Researcher: The target is a gammaproteobacterial hydroxymyristoyl-ACP dehydratase: MHTHRSPAPMPPIADLLPHNAPMVLVDSIIRWDEQSIHCQSRSHLQRDNPLRDAGMLSVFAGVEYAAQAMAAHARLLLSDTTDARPRKGFIAVASKLAAHVDTLDSIAGSLHIEARMLAHNADSSLYAFTLSTGDQTLLTGQLTAVTISDEGADL

The starting nanobody, numbered sequentially like the target, is: QVQLVESGGGLVQPGGSLRLSCAASGFTSSIALVAWFRQAPGKEREGVSWLLTGGGLTTYVDSVKDRFTISRHNANNTVYLQMNMLKPEDTAIYYCAASRASVVLKGADEYAYWGQGTQVTVSS

Structure prediction before any mutation:
């Protein structure tokens, strides 16, 4: 019984991410609401995954998966408002990472990324995330996203 | 695949300055994060400063904030750590680390690429 599934049609996740990613790591959104998002992916099975190094895909690549889920969630929340002032960019910092495996190379099934917003304000948000496959937890942690404005905080 | 080489360490008096360099070679186009770590005698390796190459974001641990500046030179695949107002507690081997991830990673075990380190000694 899954009452949290998003209605169809859901926009392609590539349209929800910052542009120009040579690889969109997350395949699709299973469901989302105002506080959380659940995504899935099989891109860890691709030999040309951009996070793969010397043939190995570290479990810590899961942080990039979580960051893409969080970015998609933030975009979906913006599309629900009438005051949709676009933000220029996002910077993510990972904390409290706990790895339960060393690599994603032995994972044959789909990855599931669940992210829940714990706190937010105008310029930042904090998410807890879990990367899993089936009933197996692979990586957990937190991501802090900080929004950068046009006013020259960049450079 | 990616090779990192640190330089610029040495012996300096308290209050002095040093500039460390981290030169990257090999398949460097996919590097999205460069960090400096240090390991003081008898302590674990700890992160000091981080630079995201795509947006230029920098961040620092509190103990070096306002004294250290991480920067990148556009033309030569080199990241620098300018260290000012050096204190004896800054004495450590400094390591450059890099990752393909575009998210700041604070733990040393989260990085795939490392240099060999450069010694910084601040003697009173």
């Amino acid at each position: 019984m899954h009452t949290h599934r998003s209605p169809a049609p859901m926009p392609p996740i590539a349209d929800l991410l910052p542009h120009n990613a040579p690889m969109v790591l997350v395949d699709s959104i299973i469901r989302w609401d105002e506080q959380s998002i659940h995504c899935q992916s099989r891109s860890h099975l691709q030999r040309d995954n951009p996070l793969r190094d010397a043939g190995m895909l570290s479990v810590f690549a899961g942080v990039e998966y979580a960051a893409q889920a969080m970015a998609a969630h933030a975009r979906l929340l913006l599309s629900d408002t009438t005051d949709a002032r676009p933000r220029k960019g996002f910077i993510a910092v990972a904390s409290k990472l706990a790895a339960h495996v060393d690599t994603l190379d032995s994972i044959a099934g789909s990855l599931h990324i669940e992210a829940r917003m714990l706190a937010h304000n105008a310029d930042s948000s904090l998410y807890a995330f879990t990367l899993s496959t089936g009933d197996q937890t692979l990586l957990t942690g937190q991501l802090t996203a900080v929004t950068i404005s046009d006013e020259g905080a960049d450079l | 695949q990616v090779q990192l080489v640190e330089s610029g360490g040495g012996l300096v008096q308290p209050g002095g300055s040093l500039r460390l360099s981290c030169a990257a070679s090999g398949f460097t186009s996919s590097i999205a994060l460069v960090a400096w770590f240090r390991q003081a005698p008898g302590k674990e390796r700890e992160g000091v400063s981080w630079l995201l190459t795509g947006g230029g974001l920098t961040t620092y641990v509190d103990s070096v904030k306002d004294r250290f500046t991480i920067s990148r030179h556009n033309a030569n695949n080199t990241v620098y750590l300018q260290m000012n107002m050096l204190k004896p507690e800054d004495t450590a081997i400094y390591y450059c680390a890099a990752s393909r991830a575009s998210v700041v990673l604070k733990g040393a075990d989260e990085y795939a690429y490392w240099g060999q380190g450069t010694q910084v000694t601040v003697s009173s």

Where do they meet?

Modeller: The binder's CDR3 lies against the target's helical Phe60, Val63 and Glu64, its Ile91 to Ala94 strand, and loop residues Leu51, Asp53 and Leu97. CDR2 touches target Ile91. All structures and binding outcomes here are computed, not measured.

Researcher: True or false: against the starting design, our incumbent, phenylalanine in place of Leu52, alanine in place of Gly55 and proline in place of Leu105 would favor binding.

Modeller: False; predicted binding is far worse, with no reliable pose. Leu52 and Leu105 originally touch target Ile91 and Val63, while Gly55 has no steady partner. Proline may distort CDR3, but these mutations can't be separated.

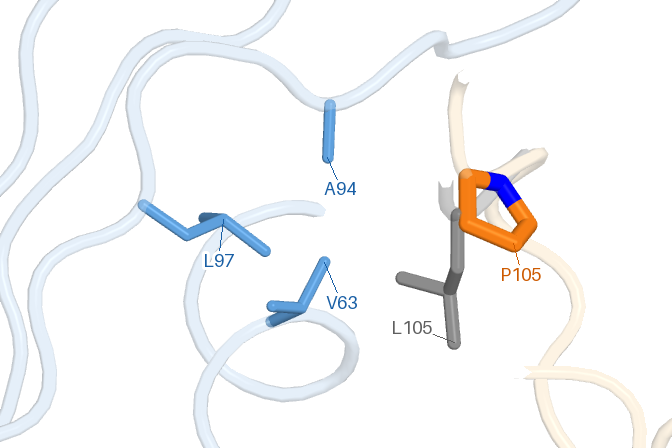
Proline in place of Leu105 near target Val63, Ala94 and Leu97, with the old side chain gray, the new orange and the target blue. Here and below, any dashes link polar atoms that lie close in one sampled model; the text goes by what most predictions agree on, which may be fewer bonds.

Researcher: Does leucine in place of Arg100 help or hurt?

Modeller: It helps predicted binding, making this candidate the incumbent. Leucine gives up a salt bridge to target Asp53 but packs against it and Leu51. CDR1's Thr28 and Ser29 gain hydrogen bonds to that target loop, which may outweigh the lost charge pair.

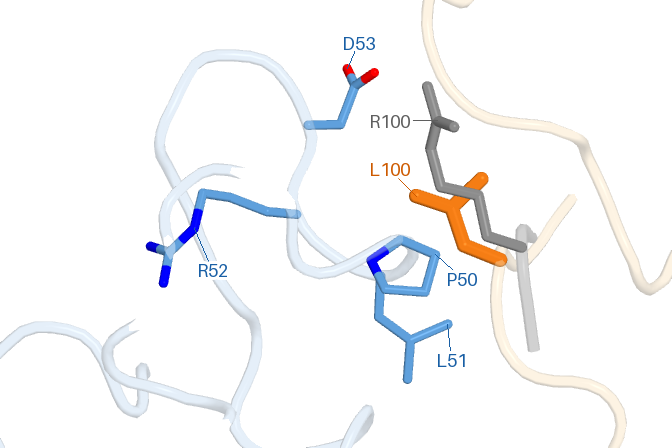
Leucine in place of Arg100, beside target Leu51 and Asp53.

Researcher: How does binding shift with isoleucine in place of Val103?

Modeller: Downward, in the prediction. Isoleucine keeps valine's contacts with target Val63, Ala92, Val93 and Ala94 and adds Ala67. More contact isn't better here, perhaps because valine already fills the space.

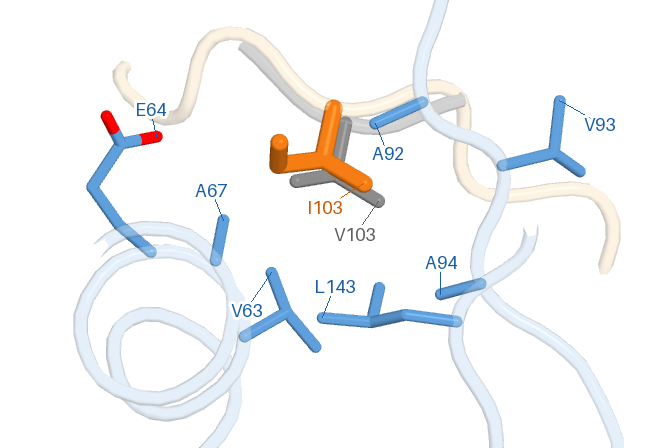
Isoleucine in place of Val103, among target Val63, Ala67 and Ala92.

Researcher: Does arginine in place of Val103 retain less affinity than the incumbent?

Modeller: Yes, far less is predicted, and no dependable pose emerges. A long, charged side chain probably can't occupy valine's small, greasy niche.

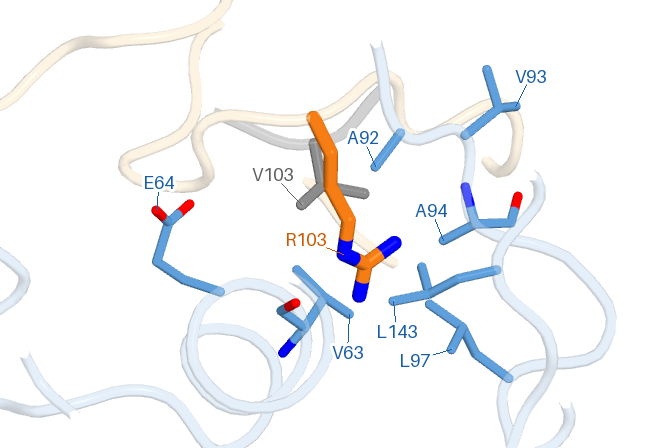
Arginine in place of Val103, overlaid on the earlier pose near target Val63 and Ala92.

Researcher: True or false: aspartate in place of Leu100 would favor binding.

Modeller: False; modelled binding is far worse, and placement becomes uncertain. Leucine rests on target Leu51 and Asp53, so aspartate presumably sacrifices packing and sets like charges together.

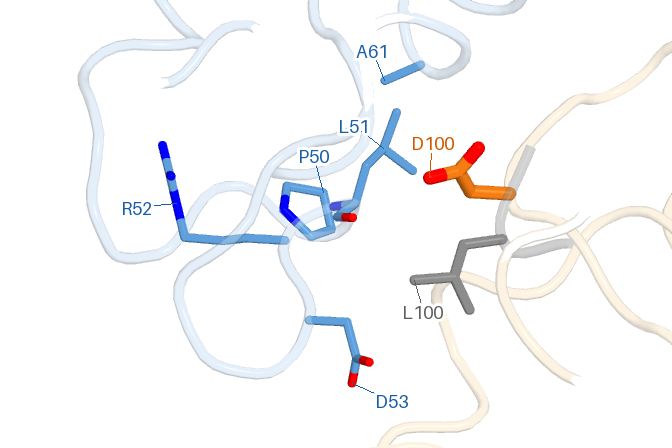
Aspartate in place of Leu100, near target Leu51 and Asp53.

Researcher: Does isoleucine in place of Glu110 help or hurt?

Modeller: It hurts predicted binding. Isoleucine keeps target Phe60 but loses Leu97, and new CDR2 contacts with target Gly89 and Ile91 don't compensate. Hydrophobic neighbors evidently don't guarantee that a hydrophobic replacement helps.

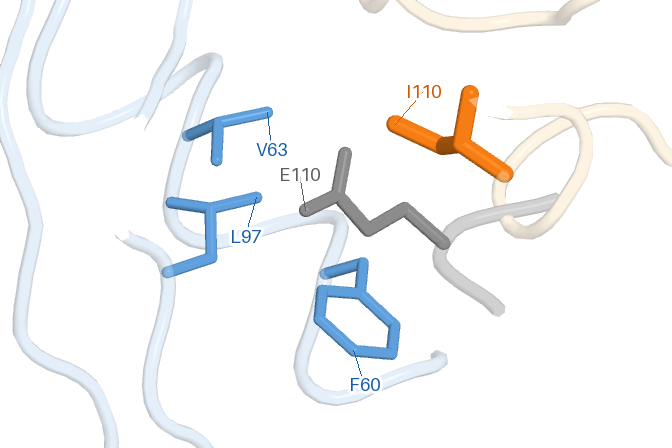
Isoleucine in place of Glu110, near target Phe60 and Leu97.

Researcher: How does binding shift with leucine in place of Tyr113?

Modeller: It hardly shifts in the prediction, so the incumbent stays. Both side chains only graze target Asp53. The Thr28 and Ser29 hydrogen bonds vanish too, suggesting they aren't essential.

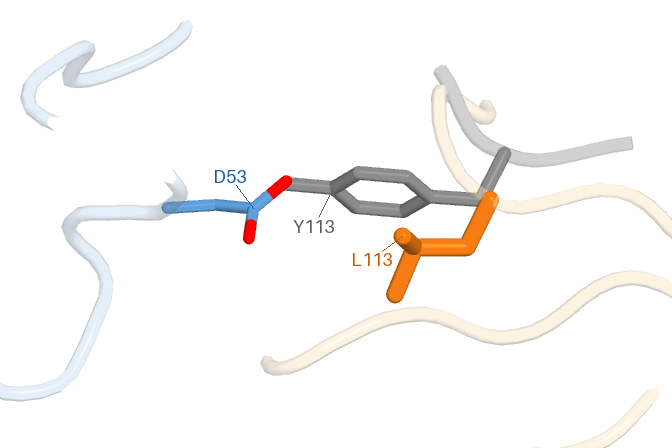
Leucine in place of Tyr113, near target Asp53.

Researcher: Does valine in place of Ala101 retain less affinity?

Modeller: No, it's predicted to hold more, and is carried forward. Alanine only brushes target Leu51, Val63 and Glu64, whereas valine settles against Val63. Filling that gap seems worth losing Ser29's bond to target Arg52 and Leu57's contact with target Ile148.

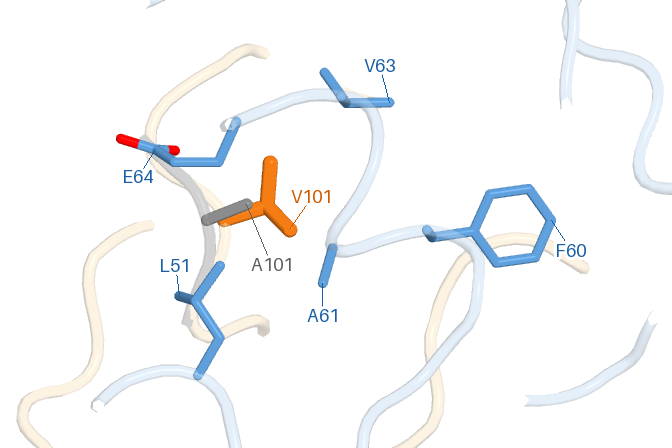
Valine in place of Ala101, near target Leu51, Val63 and Glu64.

Researcher: True or false: methionine in place of Leu100, tryptophan in place of Val103 and isoleucine in place of Val104 would favor binding.

Modeller: False; predicted binding is far worse, without a trustworthy pose. In the incumbent, Leu100 touches target Leu51, Val103 nestles between helix and strand, and Val104 pairs backbones with target Ala92 and Ala94. Tryptophan's bulk is a plausible cause, though it isn't isolated.

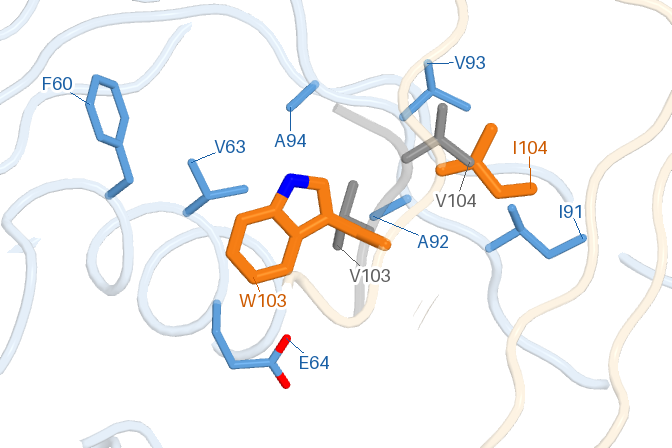
Tryptophan in place of Val103 and isoleucine in place of Val104, near target Val63 and Val93.

Researcher: Do arginine in place of Ser30, tryptophan in place of Thr59 and glutamine in place of Glu110 help or hurt?

Modeller: They help predicted binding, and all enter the incumbent. Ser30 and Thr59 lack steady partners, whereas arginine hydrogen-bonds to the backbone of target Pro50 and Arg52, and tryptophan covers hydrophobic target Ile91, Val93 and Val146. Glutamine keeps target Phe60 but loses Leu97. The credit belongs to the set.

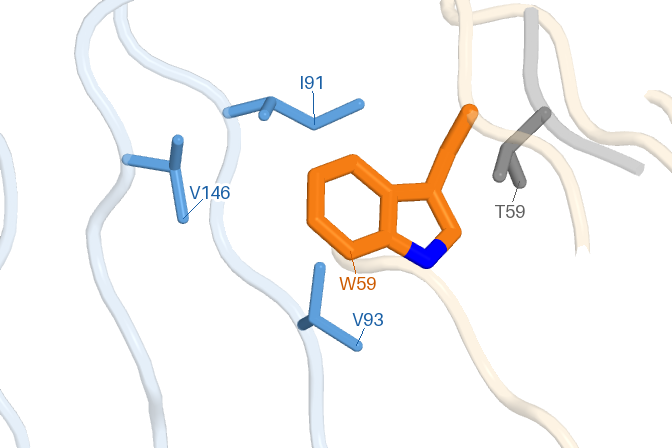
Tryptophan in place of Thr59, beside target Ile91, Val93 and Val146.

Researcher: How does binding shift with tyrosine in place of Trp59?

Modeller: No real shift is predicted, and tryptophan stays. Tyrosine keeps only target Val93, so the larger ring's reach appears dispensable.

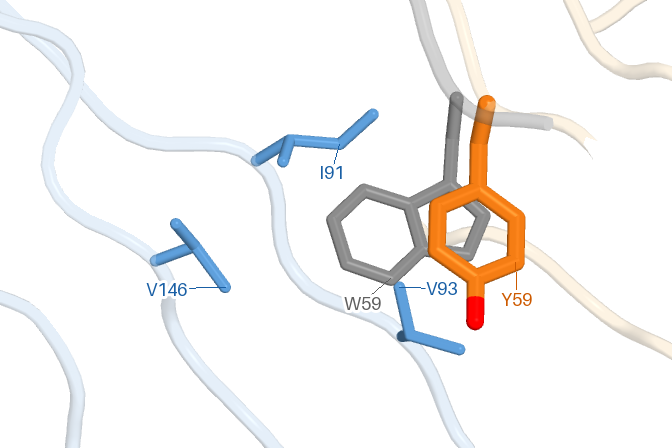
Tyrosine in place of Trp59, near target Ile91, Val93 and Val146.

Researcher: Does a candidate with arginine in place of Leu52, tyrosine in place of Trp59 and arginine in place of Val101 retain less affinity?

Modeller: No, about the same is predicted, leaving the incumbent unchanged. The binder's Arg52 keeps target Ile91 and adds hydrogen bonds to the backbone of target Phe90, Asp154 and Leu155. Tyrosine loses target Val146, and Arg101 trades target Val63 for Phe60. Gains and losses may cancel.

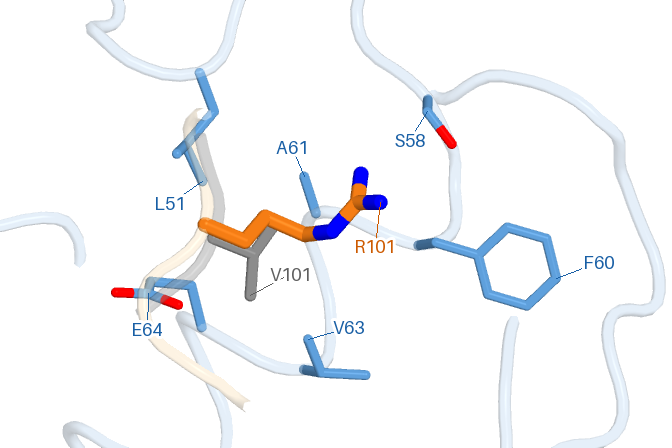
Arginine in place of Val101, near target Phe60 and Val63.

Researcher: True or false: methionine in place of Leu100, phenylalanine in place of Gln110 and arginine in place of Tyr113 would favor binding.

Modeller: False; predicted binding is essentially unaffected, so none is kept. Methionine adds target Asp53 to Leu51, phenylalanine regains target Leu97, and arginine turns a hydrogen bond with Asp53 into a salt bridge. Meanwhile Val101 loses target Val63 and Val103 loses target Val93, possibly offsetting those gains.

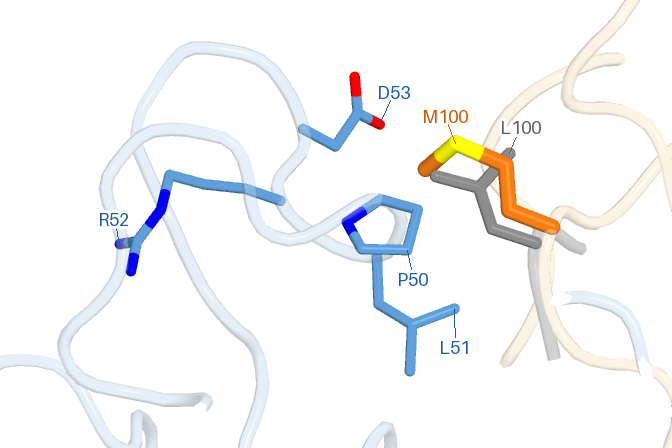
Methionine in place of Leu100, beside target Leu51 and Asp53.

Researcher: Do asparagine in place of Leu52, aspartate in place of Leu57 and phenylalanine in place of Val104 help or hurt?

Modeller: They hurt predicted binding. Asparagine lets go of target Ile91 and aspartate loses target Ile148, while phenylalanine preserves valine's packing and backbone pairing. Reduced hydrophobic cover from CDR2 is a likely, unproven explanation.

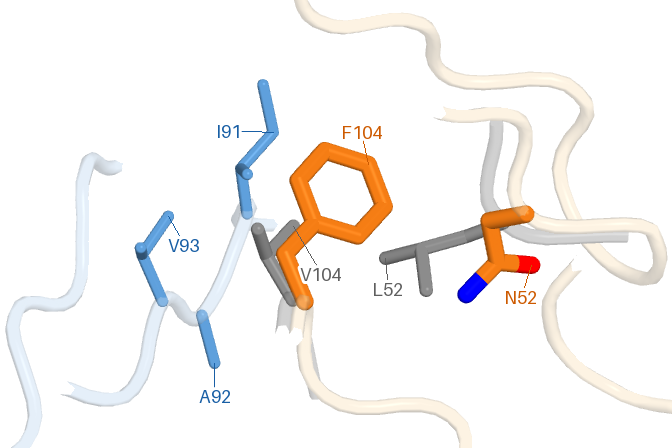
Phenylalanine in place of Val104 and asparagine in place of Leu52, near target Ile91 and Val93.

Researcher: How does binding shift with tryptophan in place of Arg30, methionine in place of Val101 and serine in place of Val103?

Modeller: Sharply downward, in the prediction. Tryptophan loses arginine's hydrogen bonds, and methionine leaves target Val63 for Leu51, Phe60, Ala61 and Glu64. Serine hydrogen-bonds to target Glu64 but abandons valine's packing. That fits a need for valine there, though the other mutations may contribute.

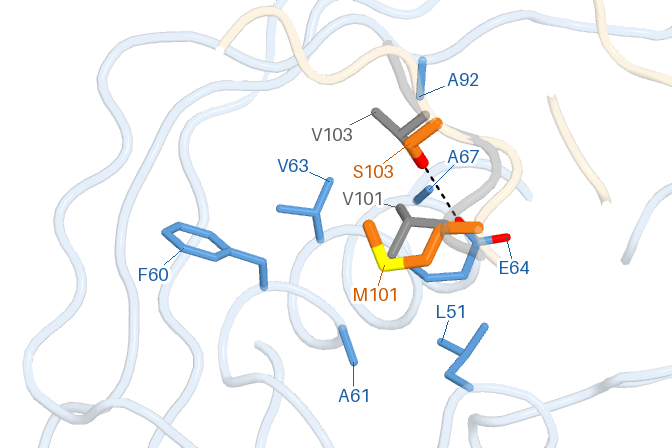
Serine in place of Val103 and methionine in place of Val101, near target Phe60, Val63 and Glu64.

Researcher: Does isoleucine in place of Val101 retain less affinity?

Modeller: No, about the same is predicted, and valine stays. Isoleucine exchanges target Val63 for Phe60 and Ala61, apparently an even trade along the helix.

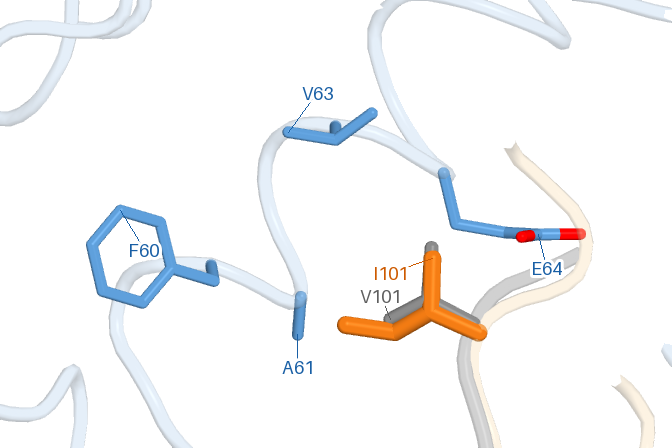
Isoleucine in place of Val101, near target Phe60, Ala61 and Val63.

Researcher: Which design is best overall?

Modeller: The incumbent carrying Arg30, Trp59, Leu100, Val101 and Gln110, predicted to bind far better than the start, with a confidently modelled interface: QVQLVESGGGLVQPGGSLRLSCAASGFTSRIALVAWFRQAPGKEREGVSWLLTGGGLTWYVDSVKDRFTISRHNANNTVYLQMNMLKPEDTAIYYCAASLVSVVLKGADQYAYWGQGTQVTVSS

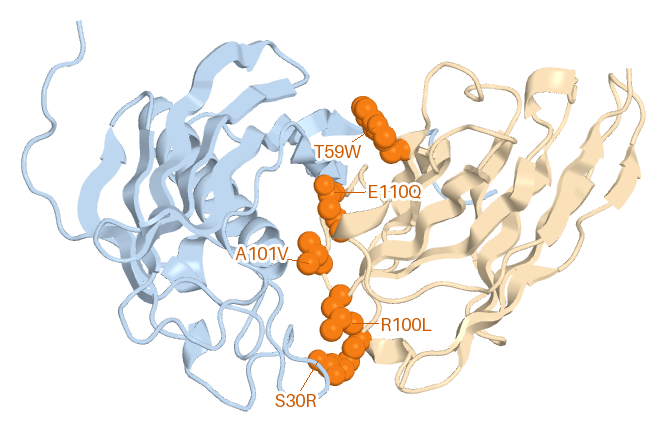
The final complex, with the target pale blue, the binder pale orange and side chains changed from the start as orange spheres.

Researcher: What does this target want from a binder?

Modeller: The predictions favor a compact, hydrophobic CDR3. Val103 fits between the target's helix and strand, Val104 pairs with that strand's backbone, Ser102 hydrogen-bonds to target Glu64, and Leu105 touches target Val63. Leucine suits position 100, and valine or isoleucine suits 101.

Around that core, they favor CDR2 covering target Ile91 and Val93, with leucines at 52 and 57 and an aromatic at 59, alongside Arg30 reaching the target loop's backbone, though these weren't each isolated. Position 113 appears tolerant.

They disfavor enlarging or charging Val103, aspartate at 100 and isoleucine at 110, and more tentatively serine at 103, proline at 105 and short polar replacements for CDR2's leucines.